The target is a copper amine oxidase-like N-terminal domain-containing protein from Lentisphaera: MRKNILIFALLSALSFSCINTPANLKNEEGQYVARNGKVIVHLDKQATDLFYPSLKYLADDLGAQITYSSKTKLAMQGKLDKGYEVSIELEQKLKSVCEVRVYSSRHKKPNDILSNQVISELLPLLQ

The starting binder is a nanobody: QVQLVESGGGLVQTGDSLRLSCAASGRTFSIQAMGWFRQAPGKERELVAAIRRSGRFTYYADFAKGRFTISRDNAKNMLYLRMSSLKPEDTAVYYCAASRGSIIEFLPEDVDYWGQGTQVTVSS

Modelled complex:
């Protein structure tokens, strides 16, 4: 299930992502760009401080039905109408660096559009 | 249960500006995103710009960036599209659209309510 996929993807991302994180690429307007439904950004923040603001964003601002949330794993998932799903994971990489990972799908297929929207709306709320 | 009525279309010259309006009525409290689509003859309907209910979040298609501005007045249930530096390729029927979902870059299949459309024709 998604927990196993997230754990596997996390280990793969850690091997090279800390030095050269491709999900930090921005378009010409300074916006992060998702690939394969995923966008990963780093913030000078504590992951534990970002959990409830991210959950509130999903529930209140995006209007998702929360289907999973865990303060221990710093992860959450929500569903929207028309087959959209979104998940957010937070991980403390260094004392001062939190990794925010967003993944979205529509009808079980990766969806860059929703992930781009989520990161563009969420990041200002976390900074 | 929501009605959308566009106005403000017409014939203009290249380089002109034009403002489209969309009046929303009915159960408008259920709308989370609104936008403008356009459709030229023989082409698919495409999103031009969109805005969330709060007004904090907007989207613009690449061809609209820098030339078009979407805005809304929730007190009057109005949606606007200000178009400047118009070109012949902007000639299309423009549709007001509303979604109960919050996706800002929504597809035509995500639209819950359509307006009737207003024609914009840009001549050389």
């Amino acid at each position: 299930m998604r927990k196993n996929i997230l754990i596997f993807a996390l280990l793969s991302a850690l091997s090279f992502s800390c030095i050269n994180t491709p999900a930090n690429l921005k378009n010409e307007e300074g916006q992060y760009v998702a690939r394969n439904g995923k966008v990963i950004v780093h913030l000078d923040k504590q992951a534990t401080d970002l959990f409830y603001p991210s959950l509130k964003y999903l529930a209140d601002d995006l209007g998702a039905q929360i289907t999973y949330s865990s303060k221990t794993k710093l992860a959450m998932q929500g569903k929207l109408d028309k087959g959209y799903e979104v998940s957010i994971e937070l991980e403390q990489k260094l004392k001062s660096v939190c990794e925010v990972r967003v993944y979205s799908s529509r009808h079980k297929k990766p969806n860059d559009i929703l992930s781009n929207q989520v990161i563009s709306e969420l990041l200002p709320l976390l900074q | 249960q929501v009605q959308l009525v566009e106005s403000g279309g017409g014939l203009v010259q290249t380089g002109d500006s034009l403002r489209l309006s969309c009046a929303a009525s009915g159960r408008t409290f259920s709308i989370q995103a609104m936008g403008w689509f356009r459709q030229a003859p023989g082409k698919e309907r495409e999103l031009v710009a969109a805005i969330r209910r709060s007004g904090r979040f907007t989207y613009y298609a690449d061809f609209a960036k820098g030339r078009f501005t979407i805005s809304r007045d929730n007190a009057k249930n109005m949606l606007y599209l200000r178009m400047s530096s118009l070109k012949p390729e902007d000639t299309a029927v423009y549709y007001c659209a509303a979604s109960r979902g919050s996706i800002i870059e929504f597809l035509p299949e995500d639209v819950d309510y359509w307006g009737q459309g207003t024609q914009v024709t840009v001549s050389s």

The site combines helical target residues (Asp61, Leu62, Ile113, Leu114, Gln117, Glu121) with Tyr84 and Arg106 on strands and Lys82 in a loop. The nanobody's CDR2 faces the acidic residues, while CDR3 covers the hydrophobic and basic ones.

Numbering runs sequentially along each chain, without an antibody scheme. Every edit is in the binder, and each mutant is compared with the parent, meaning the best design so far. All structures and binding effects are computed, so experiments could tell a different story.

The first mutant changes arginine 52 to serine in CDR2. The arginine forms a salt bridge with target Glu121 and hydrogen-bonds to the backbone of target Asp61. Predicted affinity decreases. No reliable pose emerges, which suggests that the starting interface leans on this long, charged side chain.

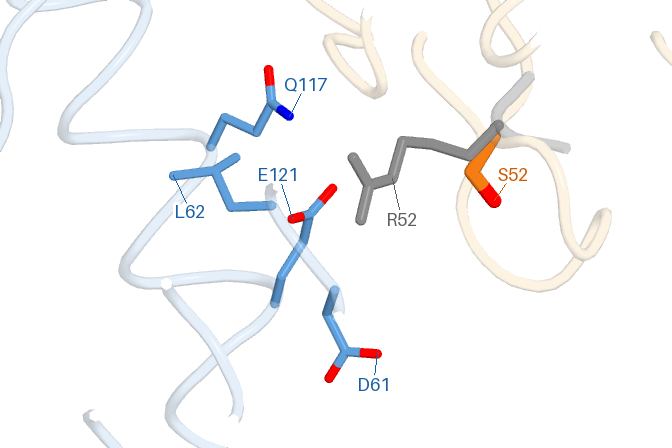
Arginine 52 to serine, overlaid on the parent's pose, with the old side chain gray, the new one orange and target Asp61, Leu62, Gln117 and Glu121 blue. Each close-up shows one of several predicted models, with close polar atoms joined by dashes; the text counts only contacts that most of the models share.

Next come arginine 52 to leucine and arginine 56 to tyrosine. These CDR2 arginines pair with target Glu121 and Asp61, respectively. The combination is expected to hurt, and the binder's placement is uncertain. Neutral side chains plausibly suit this acidic patch less well.

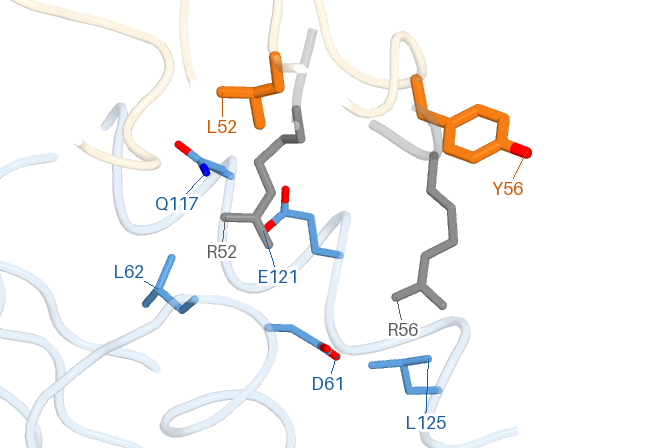
Arginine 52 to leucine and arginine 56 to tyrosine, with target Asp61, Glu121 and Leu125.

In CDR3, aspartate 112 to leucine replaces a salt-bridge partner of target Lys82. Predicted affinity goes down. There is no dependable pose to inspect, but leucine cannot complement lysine's charge, which is a likely cost.

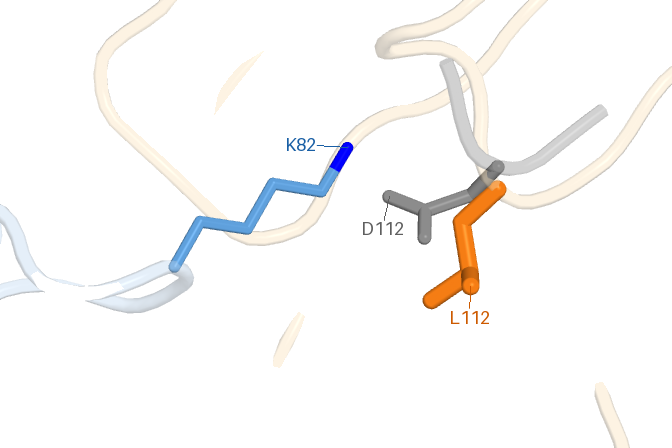
Aspartate 112 to leucine, beside target Lys82.

Another mutant pairs arginine 56 to threonine with isoleucine 104 to lysine. The arginine bridges to target Asp61, while the CDR3 isoleucine rests against target Gln117 and hydrogen-bonds to it through its own backbone. Predicted affinity decreases sharply, with no trustworthy pose. Either the missing salt bridge or a charge at a packing position could be responsible.

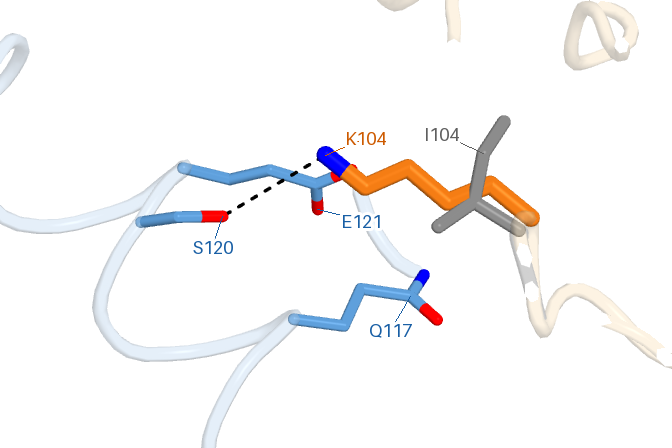
Isoleucine 104 to lysine, with target Gln117, Ser120 and Glu121.

Glutamate 105 to lysine comes with aspartate 110 to serine, both in CDR3. The glutamate lies against target Ile113. The aspartate touches target Lys82, hydrogen-bonds to Tyr84 and pairs with Arg106. These edits are expected to hurt. The pose is unresolved, though a more positive loop may be a poor match for the target's basic residues.

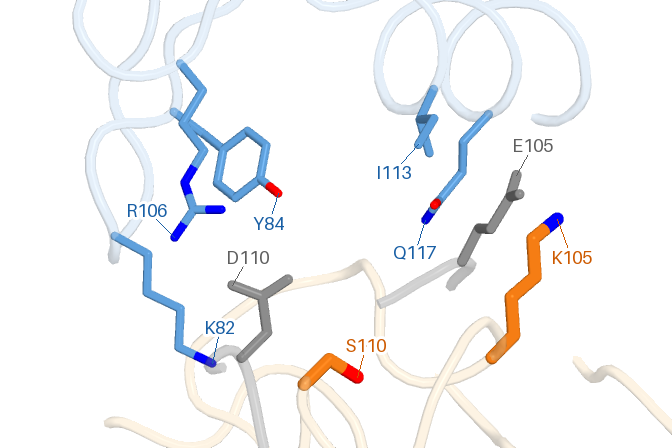
Glutamate 105 to lysine and aspartate 110 to serine, with target Lys82, Tyr84, Arg106 and Ile113.

Isoleucine 103 to methionine alters a CDR3 residue nestled against target Tyr84 and Leu114. Predicted affinity is about unchanged, so the parent stays. Methionine finds no lasting contact and the pose shifts: binder Arg56 now reaches target Leu125, and binder Phe57 reaches target Tyr57. Those CDR2 gains may offset the losses in CDR3.

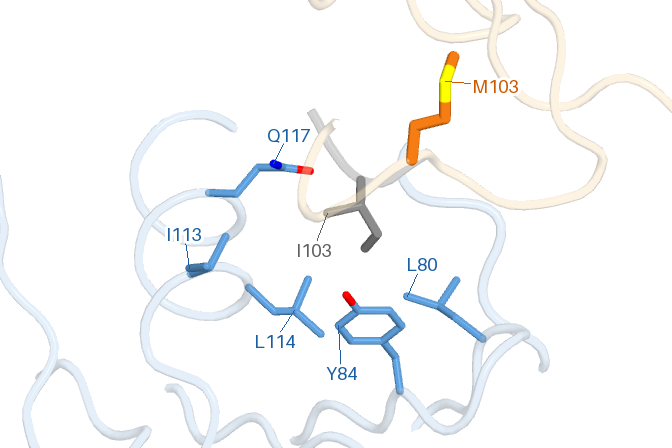
Isoleucine 103 to methionine, with target Leu80, Tyr84 and Leu114.

Further along CDR3 are phenylalanine 106 to glutamine and leucine 107 to tyrosine. The phenylalanine has no consistent partner, and the leucine only grazes target Arg106. Predicted affinity increases greatly, and this mutant becomes the parent. Binder Gln106 sits against target Tyr84 and Ile113 and hydrogen-bonds to Asn111, while binder Tyr107 lies against target Arg106. Binder Ile103 also reaches target Leu80, although some contacts elsewhere lapse. Glutamine can both pack and hydrogen-bond, and aromatic rings suit arginine's flat, charged group, so either edit or both could explain the gain.

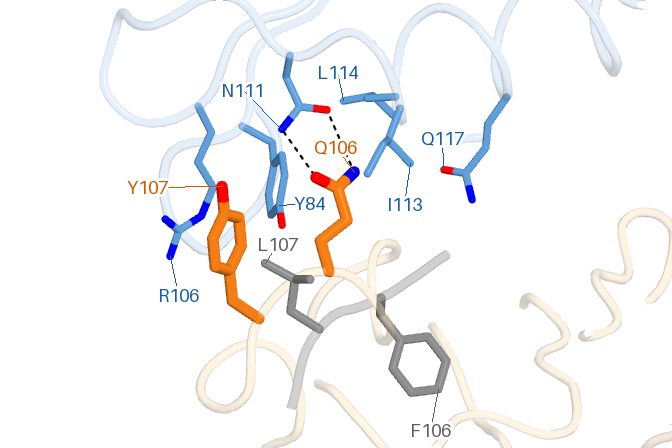
Phenylalanine 106 to glutamine and leucine 107 to tyrosine, with target Tyr84, Arg106, Asn111 and Ile113.

On this parent, tyrosine 107 to aspartate is combined with aspartate 112 to glutamate. The tyrosine contacts target Arg106, and binder Asp112 pairs with target Lys82 near the like-charged Asp81. The mutant is expected to hurt binding badly. Binder Asp107 hardly reaches the arginine, Glu112 holds no contact, and the links from binder Glu109 to target Arg106 and binder Asp110 to target Tyr84 disappear. A short acid apparently cannot stand in for a broad ring, though the other edit may share the blame.

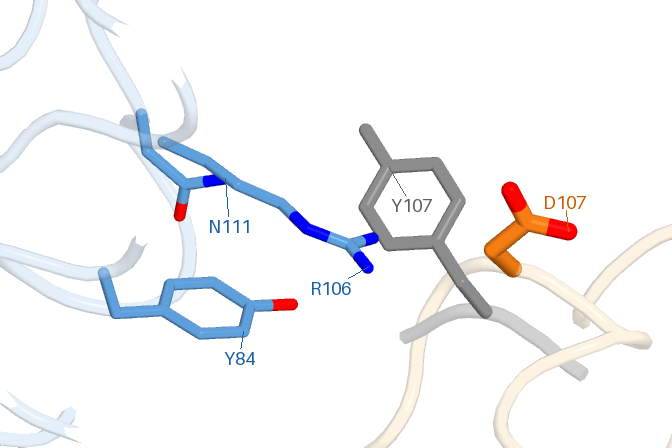
Tyrosine 107 to aspartate, with target Tyr84, Arg106 and Asn111.

Serine 99 to tyrosine changes a CDR3 residue that hydrogen-bonds to target Lys82. Predicted affinity falls steeply. The tyrosine has no stable partner, and binder Gln106, Glu109 and Asp110 lose their polar links to target Asn111, Arg106 and Tyr84, respectively. The extra bulk probably disturbs the loop's shape.

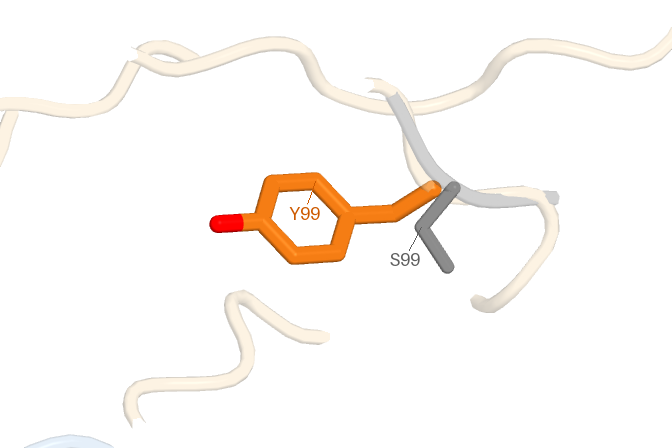
Serine 99 to tyrosine, with the parent overlaid on the new pose and no target residue near enough to draw.

Serine 102 to arginine replaces a CDR3 residue hydrogen-bonded to the backbone of target Leu62. This is expected to help, and it is carried forward. The arginine hydrogen-bonds to the backbone of target Asp60, lies along Leu62 and bonds to Gln117 through its own backbone. Binder Ile103 and Phe57 gain packing, and binder Arg52 recovers its bond to target Asp61. Arginine's length likely lets it cover a hydrophobic side chain while reaching a carbonyl beyond.

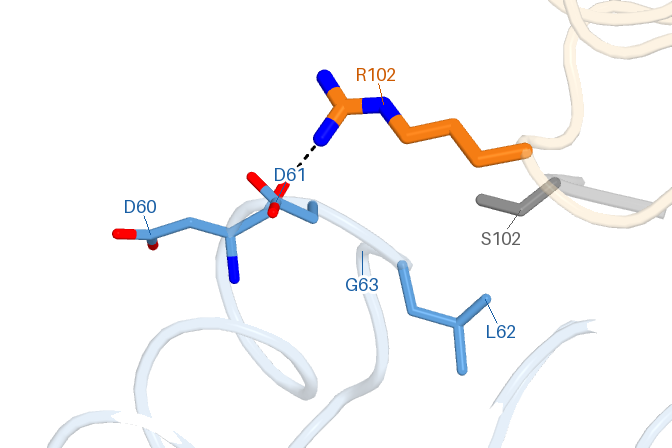
Serine 102 to arginine, with target Asp60, Asp61, Leu62 and Gly63.

The next mutant carries phenylalanine 57 to tyrosine and aspartate 110 to glycine. The CDR2 ring covers target Asn116, Gln117, Ser120 and Glu121, and the aspartate both touches and hydrogen-bonds to target Tyr84. There is a large decrease in predicted affinity. The new tyrosine keeps most of the helix contacts, whereas glycine offers only a backbone bond to target Lys82. Binder Ile104 and Gln106 lose some packing too. A looser CDR3 is a plausible cause, but neither edit is tested alone.

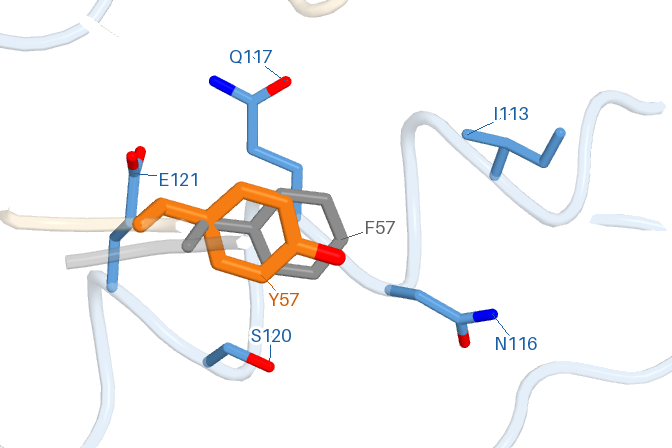
Phenylalanine 57 to tyrosine, with target Asn116, Gln117, Ser120 and Glu121.

Arginine 102 to tyrosine is tried with isoleucine 104 to glutamine. The arginine engages target Asp60, Leu62 and Gln117, and the isoleucine engages target Ile113 and Gln117. The pair is expected to hurt a great deal. In a shifted pose, the tyrosine meets target Tyr84, Leu114 and Gln117, while the glutamine bonds to target Tyr84 and Asn111. Neither keeps its backbone bond to Gln117, and binder Arg52 loses its salt bridge. The new contacts seem a poor trade for the loop's earlier seating.

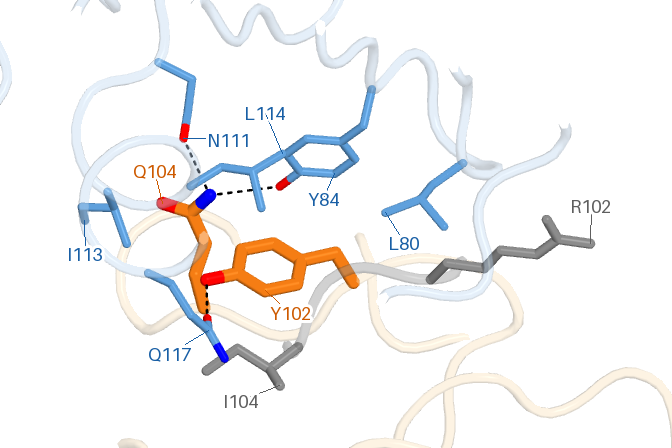
Arginine 102 to tyrosine and isoleucine 104 to glutamine, with the parent overlaid on the new pose near target Tyr84, Asn111, Leu114 and Gln117.

Tyrosine 59 to isoleucine accompanies aspartate 112 to glutamine. The CDR2 tyrosine rests on target Ile113, and in this parent the aspartate only brushes target Lys82. Predicted affinity decreases. Binder Ile59 keeps the packing, Gln112 has no regular partner, and binder Arg52 and Arg56 both let go of target Asp61. The cost may therefore be indirect, through how CDR2 sits.

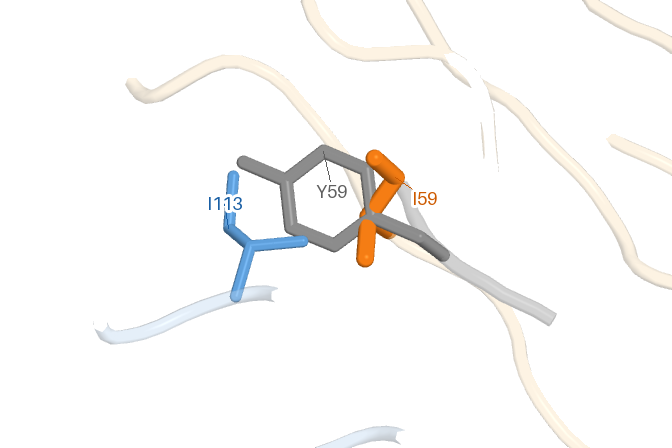
Tyrosine 59 to isoleucine, beside target Ile113.

Arginine 52 to serine now appears with glycine 101 to serine in CDR3. The arginine contacts target Asp61, Gln117 and Glu121, while the glycine has no persistent contact. Predicted affinity increases, and both edits join the parent. Binder Ser52 only skims the target, Ser101 makes no lasting contact, and the salt bridge from binder Arg56 to target Asp61 goes. The contacts do not explain the gain. Since the same edit at 52 lowered predicted affinity in the starting design, the difference may lie in Ser101 or the earlier CDR3 changes.

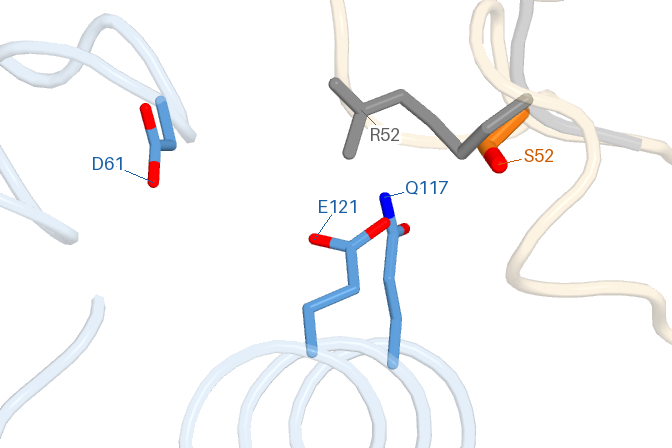
Arginine 52 to serine, with target Asp61, Gln117 and Glu121.

Tyrosine 59 to phenylalanine is paired with isoleucine 104 to leucine. Both old residues touch target Ile113, and the isoleucine also holds target Gln117. These edits are expected to hurt. Phenylalanine keeps its contact, but leucine retains only Gln117. Isoleucine's branching may fit this helix better, or the tyrosine hydroxyl may matter. A restored salt bridge from binder Glu109 to target Arg106 does not make up the difference.

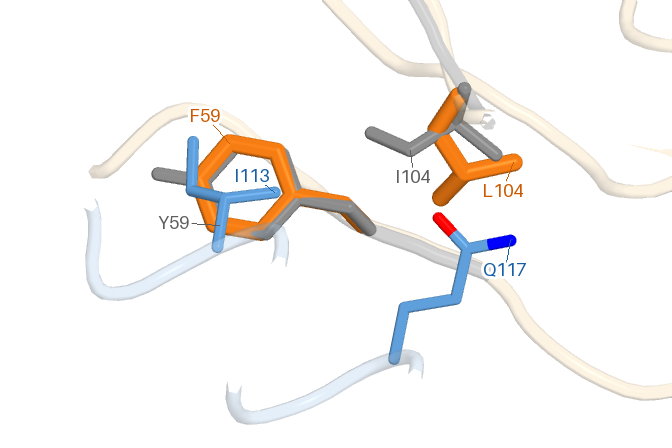
Tyrosine 59 to phenylalanine and isoleucine 104 to leucine, with target Ile113 and Gln117.

Tyrosine 107 to methionine replaces the ring lying against target Arg106. Predicted affinity holds roughly level, and the parent is kept. Methionine covers the same arginine, suggesting that enough packing surface matters more here than aromaticity.

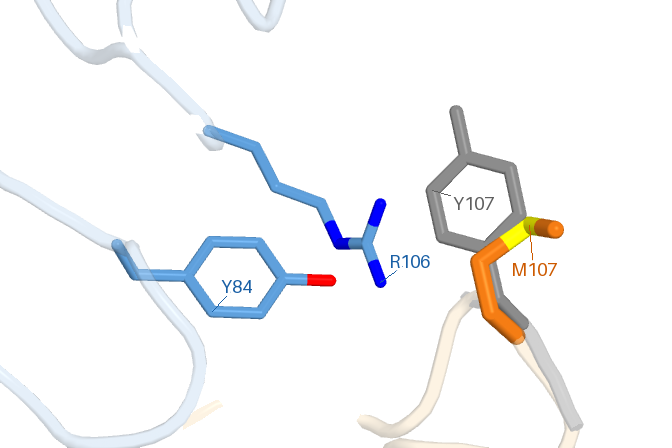
Tyrosine 107 to methionine, with target Tyr84 and Arg106.

The best design overall carries arginine 52 to serine, glycine 101 to serine, serine 102 to arginine, phenylalanine 106 to glutamine and leucine 107 to tyrosine. Its interface is confidently modelled, and its predicted affinity is far above that of the starting nanobody.

Its sequence is: QVQLVESGGGLVQTGDSLRLSCAASGRTFSIQAMGWFRQAPGKERELVAAISRSGRFTYYADFAKGRFTISRDNAKNMLYLRMSSLKPEDTAVYYCAASRSRIIEQYPEDVDYWGQGTQVTVSS

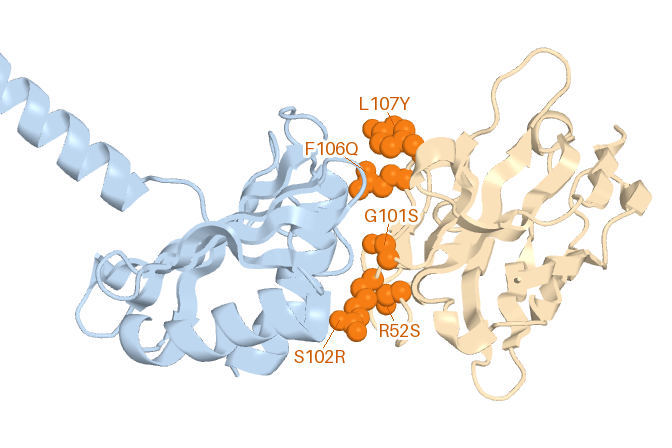
The whole final complex, with the target pale blue, the binder pale orange and the side chains that differ from the start as orange spheres.

Against this target, the predictions favor an interface carried by CDR3. Binder position 102 suits an arginine spanning target Leu62 and the Asp60 backbone. Isoleucine at binder 103 fits among target Leu62, Leu80, Tyr84 and Leu114, and isoleucine at 104 covers target Ile113 while its backbone bonds to Gln117. Glutamine at binder 106, reaching target Asn111, is favored together with tyrosine or methionine at 107 against target Arg106. Binder Asp110 and Asp112 complement target Tyr84 and Lys82, and in CDR2, Phe57 and Tyr59 lie along the target helix.

The predictions disfavor a bulky ring at binder 99. They also argue against replacing Asp112 and, on the evidence of paired edits only, against replacing Ile104 or Asp110 or putting a short acid at 107. The CDR2 salt bridges depend on context: binder Arg52 is favored in the starting design, yet the best design does without it.